The target is a type II toxin-antitoxin system mRNA interferase toxin of the RelE/StbE family, from Duganella.

Target sequence: MNARWTRRAAQDRKSLFDYIEQRSVEGAISTDEEIRKMATLIADFPHLGHQGRVSGTFEFDITKQIVLVYRLRPRLQVVEFLRVIHTRRDFP

Starting antibody Fv, with each chain numbered sequentially: VH: EVQLVESGGVLVKPGGSLKLSCAASGFTFSSYLMSWVRQTPEKRLEWVATINKKGDSTYYTDDVKGRFTVSRDNARNNLFLQMSHLRSEDTGIYYCSRFVGTLGFDFWGRGTTLTVSS VL: DIQMTQSPTSLSVSVGETVTITCRISENVNNGFAWYQQKEGKSPQLLVYAASYLADGVPSRFSGSGSGTQYSLKINSLQSEDFGNYYCQHLWGPYTTFGGGTKVEIK

Predicted starting complex, target first:
Amino acid sequence: MNARWTRRAAQDRKSLFDYIEQRSVEGAISTDEEIRKMATLIADFPHLGHQGRVSGTFEFDITKQIVLVYRLRPRLQVVEFLRVIHTRRDFP
Amino acid sequence: EVQLVESGGVLVKPGGSLKLSCAASGFTFSSYLMSWVRQTPEKRLEWVATINKKGDSTYYTDDVKGRFTVSRDNARNNLFLQMSHLRSEDTGIYYCSRFVGTLGFDFWGRGTTLTVSS
Amino acid sequence: DIQMTQSPTSLSVSVGETVTITCRISENVNNGFAWYQQKEGKSPQLLVYAASYLADGVPSRFSGSGSGTQYSLKINSLQSEDFGNYYCQHLWGPYTTFGGGTKVEIK
């Protein structure tokens, strides 16, 4: 089962890494490794996520603050990651 | 051509133990999740266990947790199911199946028959 | 636990008839849904995945539909090789459940 990262999702992942790194290099590395691990799990079991905010997407909470957004491409046997959202970067 | 061949099913008394095997060929075994699915005498299908590609994560239906262990040998293309504390309700045909998360069980073996009876 | 009800339990039909099999599920399963055919003396075979996609080699007379809590398998103009048992399945992460089955037999 293949995982794909869109350009936007890859940019989100990098932006999140840079944001966390300003406070903790170890925190940034650990968080990115968790994203990679969960992306691998979702690629194996794509129905782990719940229905996403956008129709046709799924969401999986990496943490309370970090959400992985993806869609399924069943004929291609691909899970396509669309976004990595960090809610704390949005002011409450 | 994908082939999955199960073996090891026999008659066992309740409380007994047994190890089932599945030999895989015709595909890159280590690139796929693998599962055991059983069929009861009433023809119901029941998922039993799934193991990830590396073999380091395993998942079980609640009914068999603590009694069954799924494992794999990627060097020899074998899938295993170690069963203990067998009950009469474990009786059935045990299928080895390839699992793909967007599809389900896309290839099935011929099955091996386990009978648990006094 | 997710409850699945597959209906009908059996059908007695003639070649050329159209058959519909339905599964109802107690919770929304996000199209993680498949159908299997098992002919007498054989292993199950995947027919439909992701609710509506035909597996490779499956004739176009088969179709799957549905979403949320209700899913259907339709066989248009049933052929003699289509007799057997049919099972629905939902997938939720690594966990999965099959419907109780539908026996399709010759009238």

All structures and effects described here were computed, and none has been confirmed by experiment.

The first design combined light-chain V29Q and G32Y in CDR-L1, where the valine and the glycine each only grazed target H47. Predicted binding was essentially unchanged, and the starting design remained the incumbent. The tyrosine packed against H47, the glutamine found no steady partner, and light-chain W92 gained a contact with target L48. Meanwhile, light-chain N30 and Y53 lost their packing on target F58 and R75, respectively, so gains and losses may have cancelled.

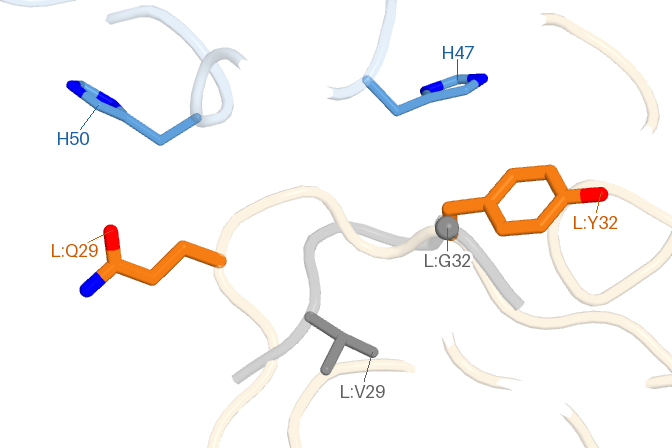
Light-chain V29Q and G32Y near target H47 and H50, with the old binder overlaid on the new pose, old side chains in gray, new ones in orange and target residues in blue. Here and below, any dashes link polar atoms that lie close in one sampled model; the text counts only contacts that most of the models share.

Light-chain W92R replaced a CDR-L3 tryptophan that had no steady contact with the target. Predicted affinity was higher, and this design became the incumbent. The backbone of R92 formed a hydrogen bond with the backbone of target L48, although light-chain N30 stopped packing on target F58. Because the bond involved main-chain atoms, the arginine probably helped indirectly, perhaps by letting the loop settle closer than the bulky indole had allowed.

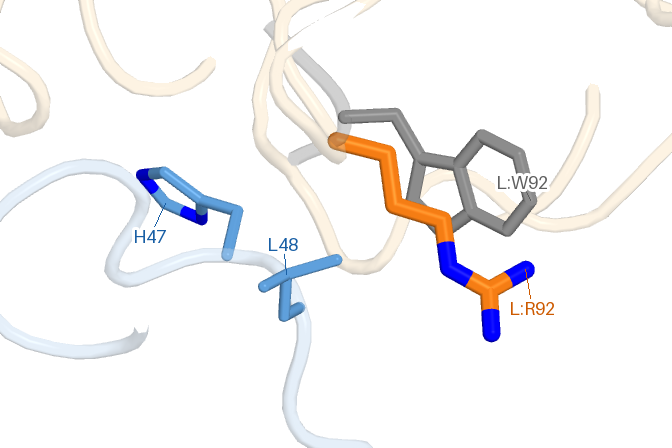
Light-chain W92R with target H47 and L48.

In CDR-H3, heavy-chain G101L put a branched side chain on a glycine that lay lightly against target D44, P46 and H47. Predicted binding was sharply reduced, and the incumbent stayed. The antibody could no longer be placed on the target with confidence. The leucine may have found too little room, or the loop may have needed backbone angles that glycine adopts most easily.

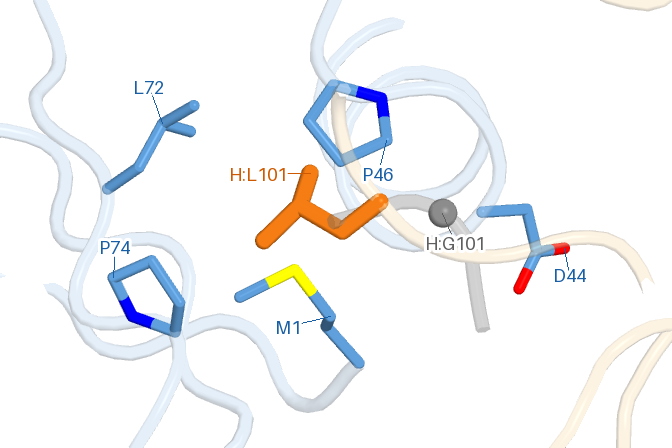
Heavy-chain G101L with target M1, D44, P46, L72 and P74.

Light-chain G93F altered a CDR-L3 glycine that brushed target F45 and L48. The design was far inferior by the score and was discarded. With no reliable model of the complex, the cause was uncertain. The hydrophobic neighbors might have suited a phenyl ring, but fitting one in could have disturbed the adjacent backbone bond from light-chain R92.

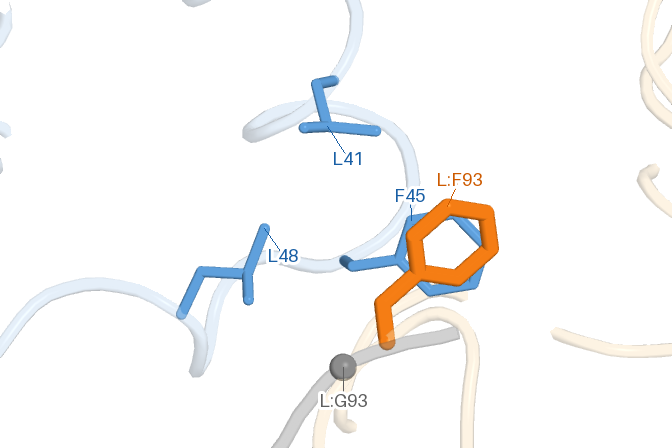
Light-chain G93F, overlaid on the earlier pose, with target L41, F45 and L48.

Heavy-chain G101P returned to the glycine that skimmed target D44, P46 and H47. The mutation was predicted to be harmful, and the glycine was kept. Proline did pack against target M1, D44 and P46, but these contacts brought no net benefit. Together with the leucine result, this suggested that the position needed to be small or flexible.

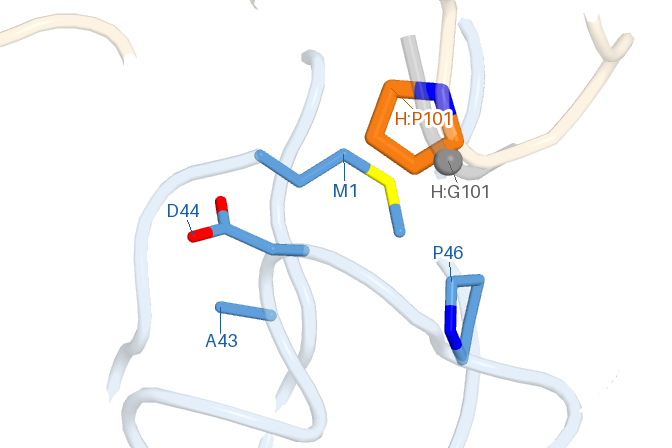
Heavy-chain G101P with target M1, A43, D44 and P46.

Another design paired heavy-chain K53R in CDR-H2 with light-chain R92D. The lysine had been in marginal contact with target M1, N2 and D44, while the arginine made the backbone bond to target L48. Predicted affinity was much lower, so neither mutation was retained. No dependable pose emerged. Reversing the charge at light-chain 92 was the more drastic chemical change, but the two effects could not be separated.

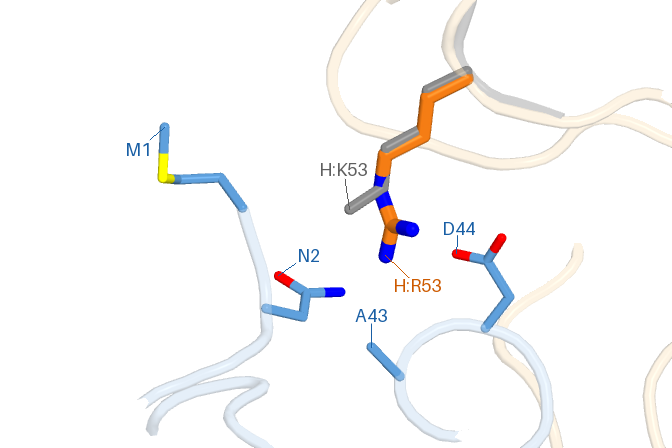
Heavy-chain K53R, overlaid on the earlier pose, with target M1, N2, A43 and D44.

Light-chain G32A added a methyl group to a glycine whose backbone, in the incumbent, hydrogen-bonded to target H47. Predicted binding was reduced, and the incumbent stood. Alanine packed on H47, but the hydrogen bond disappeared, as did one from the backbone of light-chain N30 to the same histidine. A small nonpolar contact apparently could not repay the loss of this polar fit.

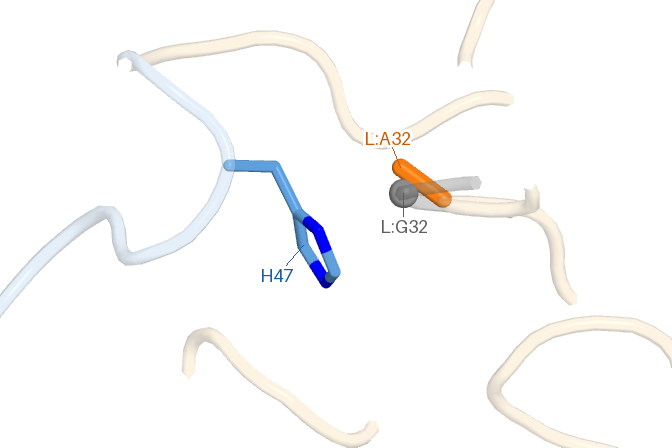
Light-chain G32A with target H47.

Heavy-chain V100Q and L103K exchanged two hydrophobic CDR-H3 residues, neither in steady contact with the target, for long polar ones. The pair proved superior by the score and was carried forward in a new incumbent. Both side chains packed against Q77, on a target strand. Heavy-chain T102 also hydrogen-bonded to Q77 and packed on target H47, and heavy-chain K53 formed a salt bridge with target D44. Long, flexible polar side chains plausibly suited the glutamine better, though neither mutation could be credited alone.

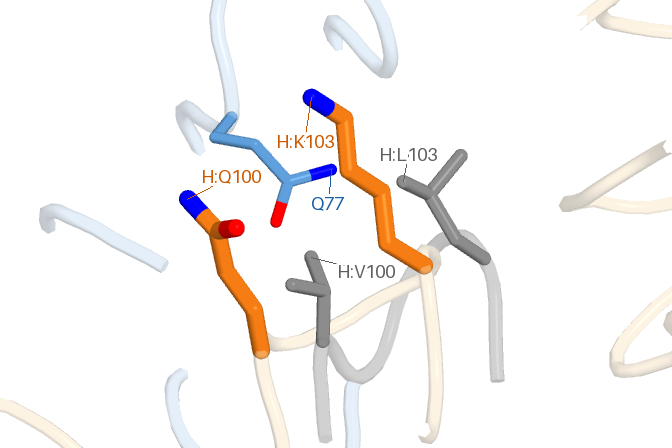
Heavy-chain V100Q and L103K with target Q77.

Heavy-chain G101Q was then combined with light-chain R92Y. The glycine lay loosely against target M1, A43, D44, P46 and Q77, and the arginine packed on target H47 besides bonding to the L48 backbone. Predicted binding was greatly reduced, and both mutations were dropped. The antibody shifted, placing the glutamine on target F45 and the tyrosine on L48. Heavy-chain N52 and K54 gained hydrogen bonds to target D44 and N2, respectively, but the salt bridge and the L48 backbone bond were lost. The result fitted the earlier preference for glycine at heavy-chain 101, although the tyrosine may have contributed.

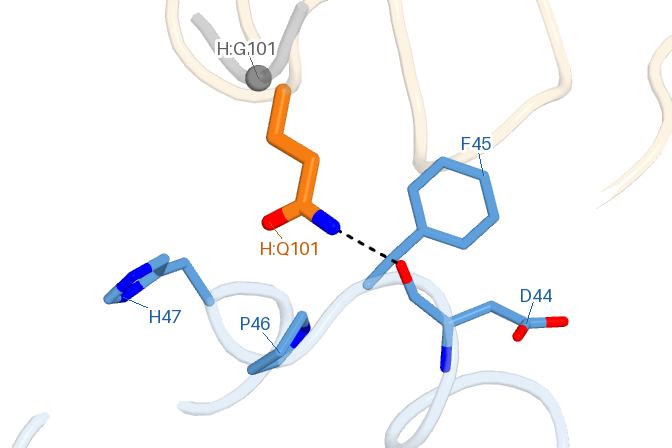
Heavy-chain G101Q with target D44, F45, P46 and H47, the old binder overlaid on the new pose.

Light-chain L91Y changed a CDR-L3 leucine that only just reached target H47. Predicted binding was improved, and the design took over as the incumbent. Tyrosine packed against the histidine, probably because its longer, flat side chain offered the imidazole a better surface. Heavy-chain T102 gained packing on target P74 while giving up P46, H47 and its hydrogen bond to Q77, so those contacts appeared dispensable.

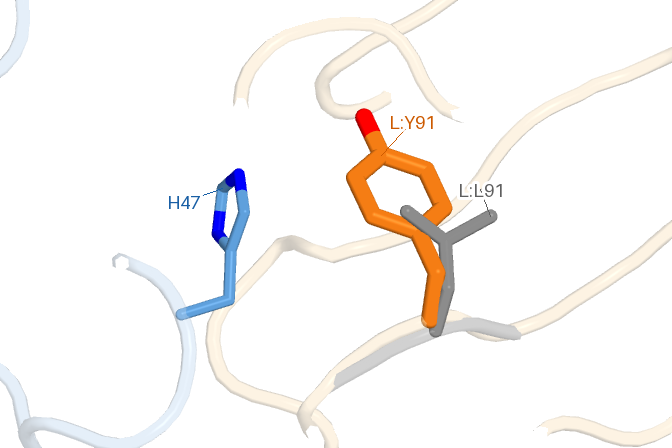
Light-chain L91Y with target H47.

In CDR-L2, light-chain L54D placed a negative charge where leucine had made glancing contact with target R75. The mutation was predicted to be harmless but offered no advantage, and it was not adopted. The aspartate hydrogen-bonded to R75 through its own backbone, with no salt bridge. Opposite charges in the same neighborhood were evidently not enough to form a pair.

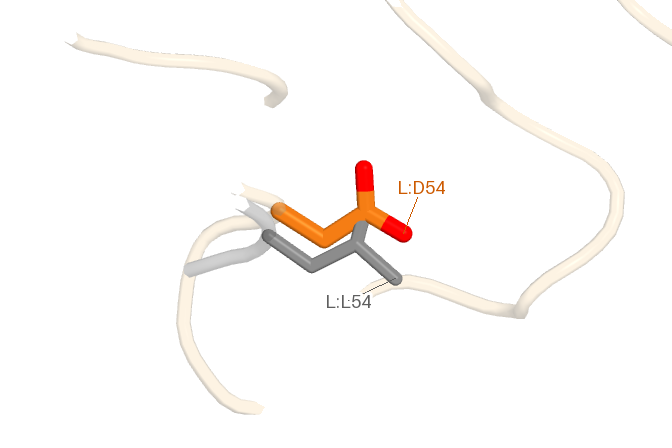
Close-up of light-chain L54D.

Heavy-chain L33A shortened a CDR-H1 leucine that packed on target D44 and F45. Predicted affinity was far lower, and the leucine stayed. Alanine made no steady contact, the salt bridge from heavy-chain K53 to D44 vanished, and heavy-chain K103 left target Q77. Heavy-chain T102 regained target P46, but the leucine had probably both covered F45 and helped hold the surrounding contacts in place.

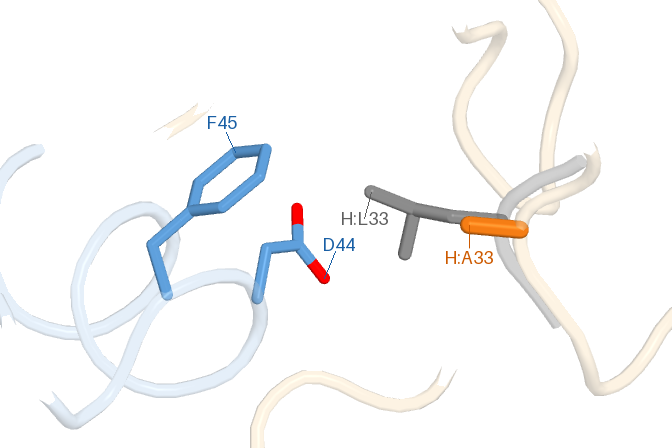
Heavy-chain L33A with target D44 and F45.

Light-chain G32S introduced a small polar side chain at the glycine whose backbone bonded to target H47. This design was inferior by the score and was set aside. Serine scarcely met the histidine, and the pose shifted. Light-chain R92 gained contacts with H47, but heavy-chain Y59, Q100 and T102 lost target F45, Q77 and P74, respectively. As with alanine, losing the glycine's backbone bond seemed costly. Crowding alone was a doubtful explanation, since tyrosine had been tolerated here alongside light-chain V29Q in the starting design.

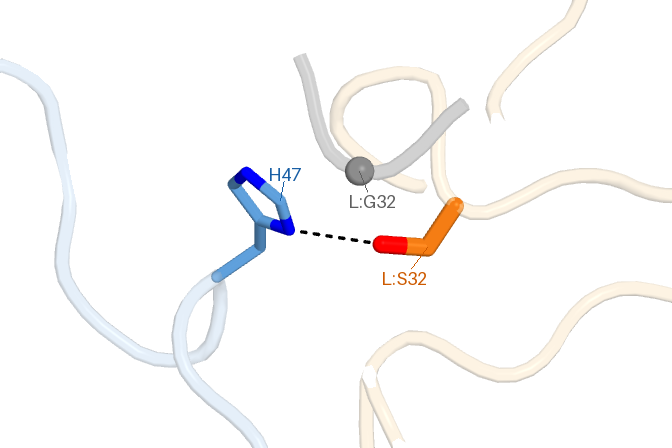
Light-chain G32S with target H47.

Heavy-chain Q100T, together with light-chain Y91L, altered the glutamine packed on target Q77 and the tyrosine packed on target H47. The combination was predicted to be harmful and did not displace the incumbent. Both replacements fell short of firm contact with their partners, though light-chain A50 picked up target P74. Restoring leucine undid an earlier gain and could have accounted for the decline, leaving the threonine's share unknown.

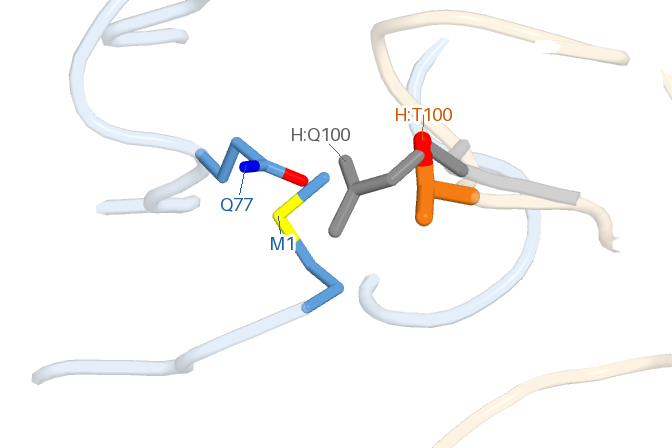
Heavy-chain Q100T with target M1 and Q77.

Light-chain A51G and P94I changed a CDR-L2 alanine with no steady target contact and a CDR-L3 proline resting on target F45. Predicted affinity was lower, and the pair was not kept. Isoleucine still packed on F45, glycine stayed clear of the target, and light-chain A50 reached target P74. Light-chain N30, however, lost its hydrogen bond to the backbone of target H47. Either mutation could have loosened its loop, but the contacts did not show which mattered.

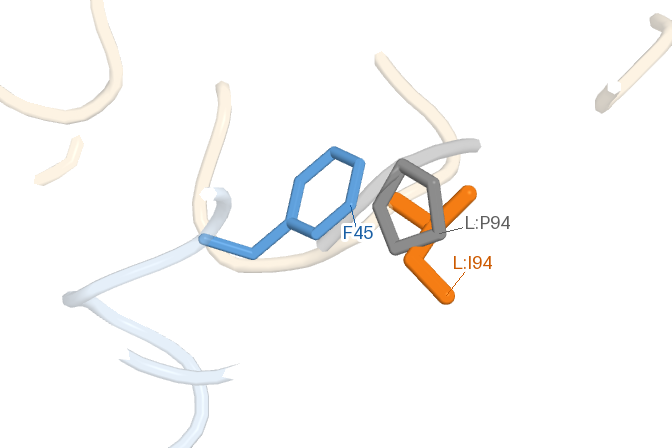
Light-chain P94I with target F45.

Light-chain N30R lengthened a CDR-L1 asparagine that hydrogen-bonded to the backbones of target H47 and G49, and to H47 through its own backbone as well. Predicted binding was reduced, so the asparagine remained. Arginine preserved the bond from its own backbone but exchanged the others for a bond to the target L48 backbone and packing on G49 and H50. Although heavy-chain T102 and light-chain R92 also gained packing on H47, the short amide probably matched this stretch of main chain more precisely.

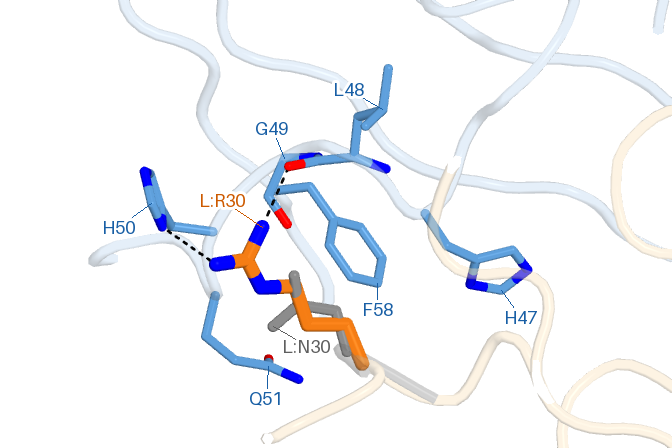
Light-chain N30R with target H47, L48, G49, H50, Q51 and F58.

Light-chain Y91N substituted a small amide for the ring that packed on target H47. The mutation was predicted to be harmful, and the incumbent was retained. Asparagine hardly reached the histidine, and heavy-chain T102 left target P74 for its former contacts with P46, H47 and Q77. Asparagine and leucine differ in polarity yet made similarly faint contact, which pointed to the tyrosine's reach and ring shape as its useful features.

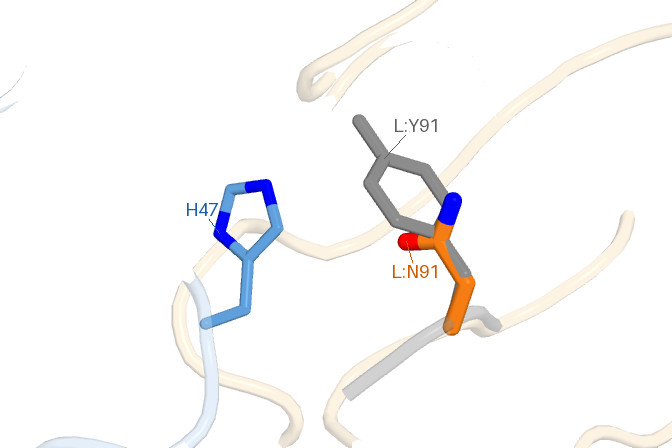
Light-chain Y91N with target H47.

Light-chain Y91L and Y95P removed two CDR-L3 tyrosines, the first packed on target H47 and the second without a steady target contact. By the score the design was far inferior, and it was rejected. Leucine again only grazed H47, and the proline made no steady contact. Heavy-chain T50, K53 and Y59 found new partners, but heavy-chain L33 lost target F45, T102 lost target P74, and the salt bridge to D44 broke. The drop exceeded those of other designs lacking Y91, suggesting that a proline directly after light-chain P94 had also distorted the loop.

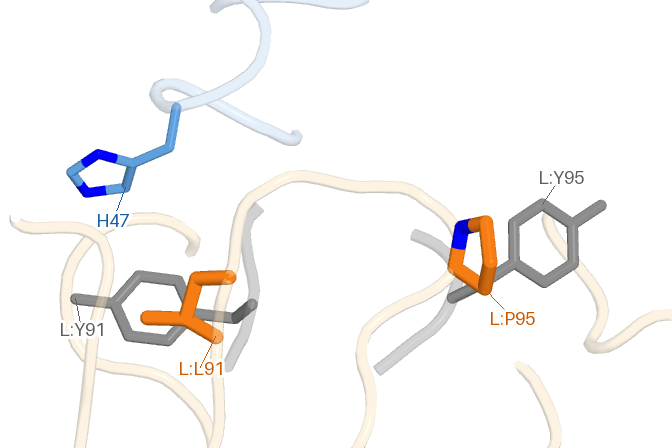
Light-chain Y91L and Y95P with target H47.

The best design overall carried heavy-chain V100Q and L103K with light-chain L91Y and W92R. It was far superior to the starting antibody by the score, and its interface was modelled with moderate confidence.

Final sequences: VH: EVQLVESGGVLVKPGGSLKLSCAASGFTFSSYLMSWVRQTPEKRLEWVATINKKGDSTYYTDDVKGRFTVSRDNARNNLFLQMSHLRSEDTGIYYCSRFQGTKGFDFWGRGTTLTVSS VL: DIQMTQSPTSLSVSVGETVTITCRISENVNNGFAWYQQKEGKSPQLLVYAASYLADGVPSRFSGSGSGTQYSLKINSLQSEDFGNYYCQHYRGPYTTFGGGTKVEIK

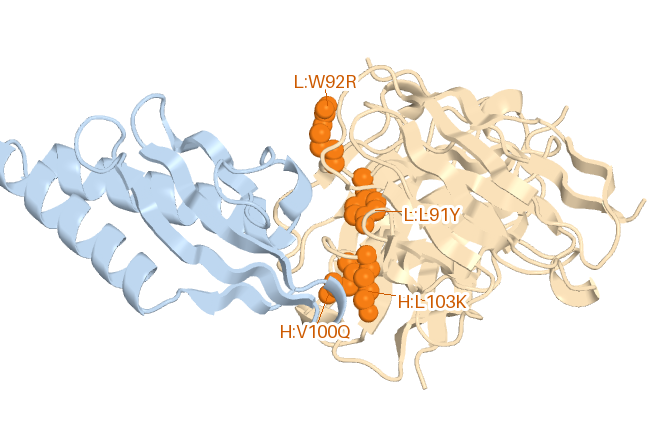
The whole final complex, with the target in pale blue, the binder in pale orange and side chains that differ from the start as orange spheres.

The predictions favored a binder centered on the target segment from D44 to G49. Target F45 was best served by hydrophobic cover from heavy-chain L33, Y59 and F99 and light-chain P94, with a lysine at heavy-chain 53 pairing with D44. Around target H47, the preferred arrangement was an aromatic ring at light-chain 91, a short amide at light-chain 30 and glycine at light-chain 32, with arginine at light-chain 92 supporting a backbone bond to target L48. Long polar residues at heavy-chain 100 and 103 together suited target Q77. Light-chain Y49 and Y53 and heavy-chain T102 covered target P74, though they were never mutated.

The same predictions argued against replacing the glycines at heavy-chain 101 and light-chain 93 with larger residues, shrinking heavy-chain L33 or light-chain Y91, and probably placing proline at light-chain 95. Above all, they favored preserving the hydrogen bonds around target H47, because extra packing gained at their expense tended to lower predicted affinity.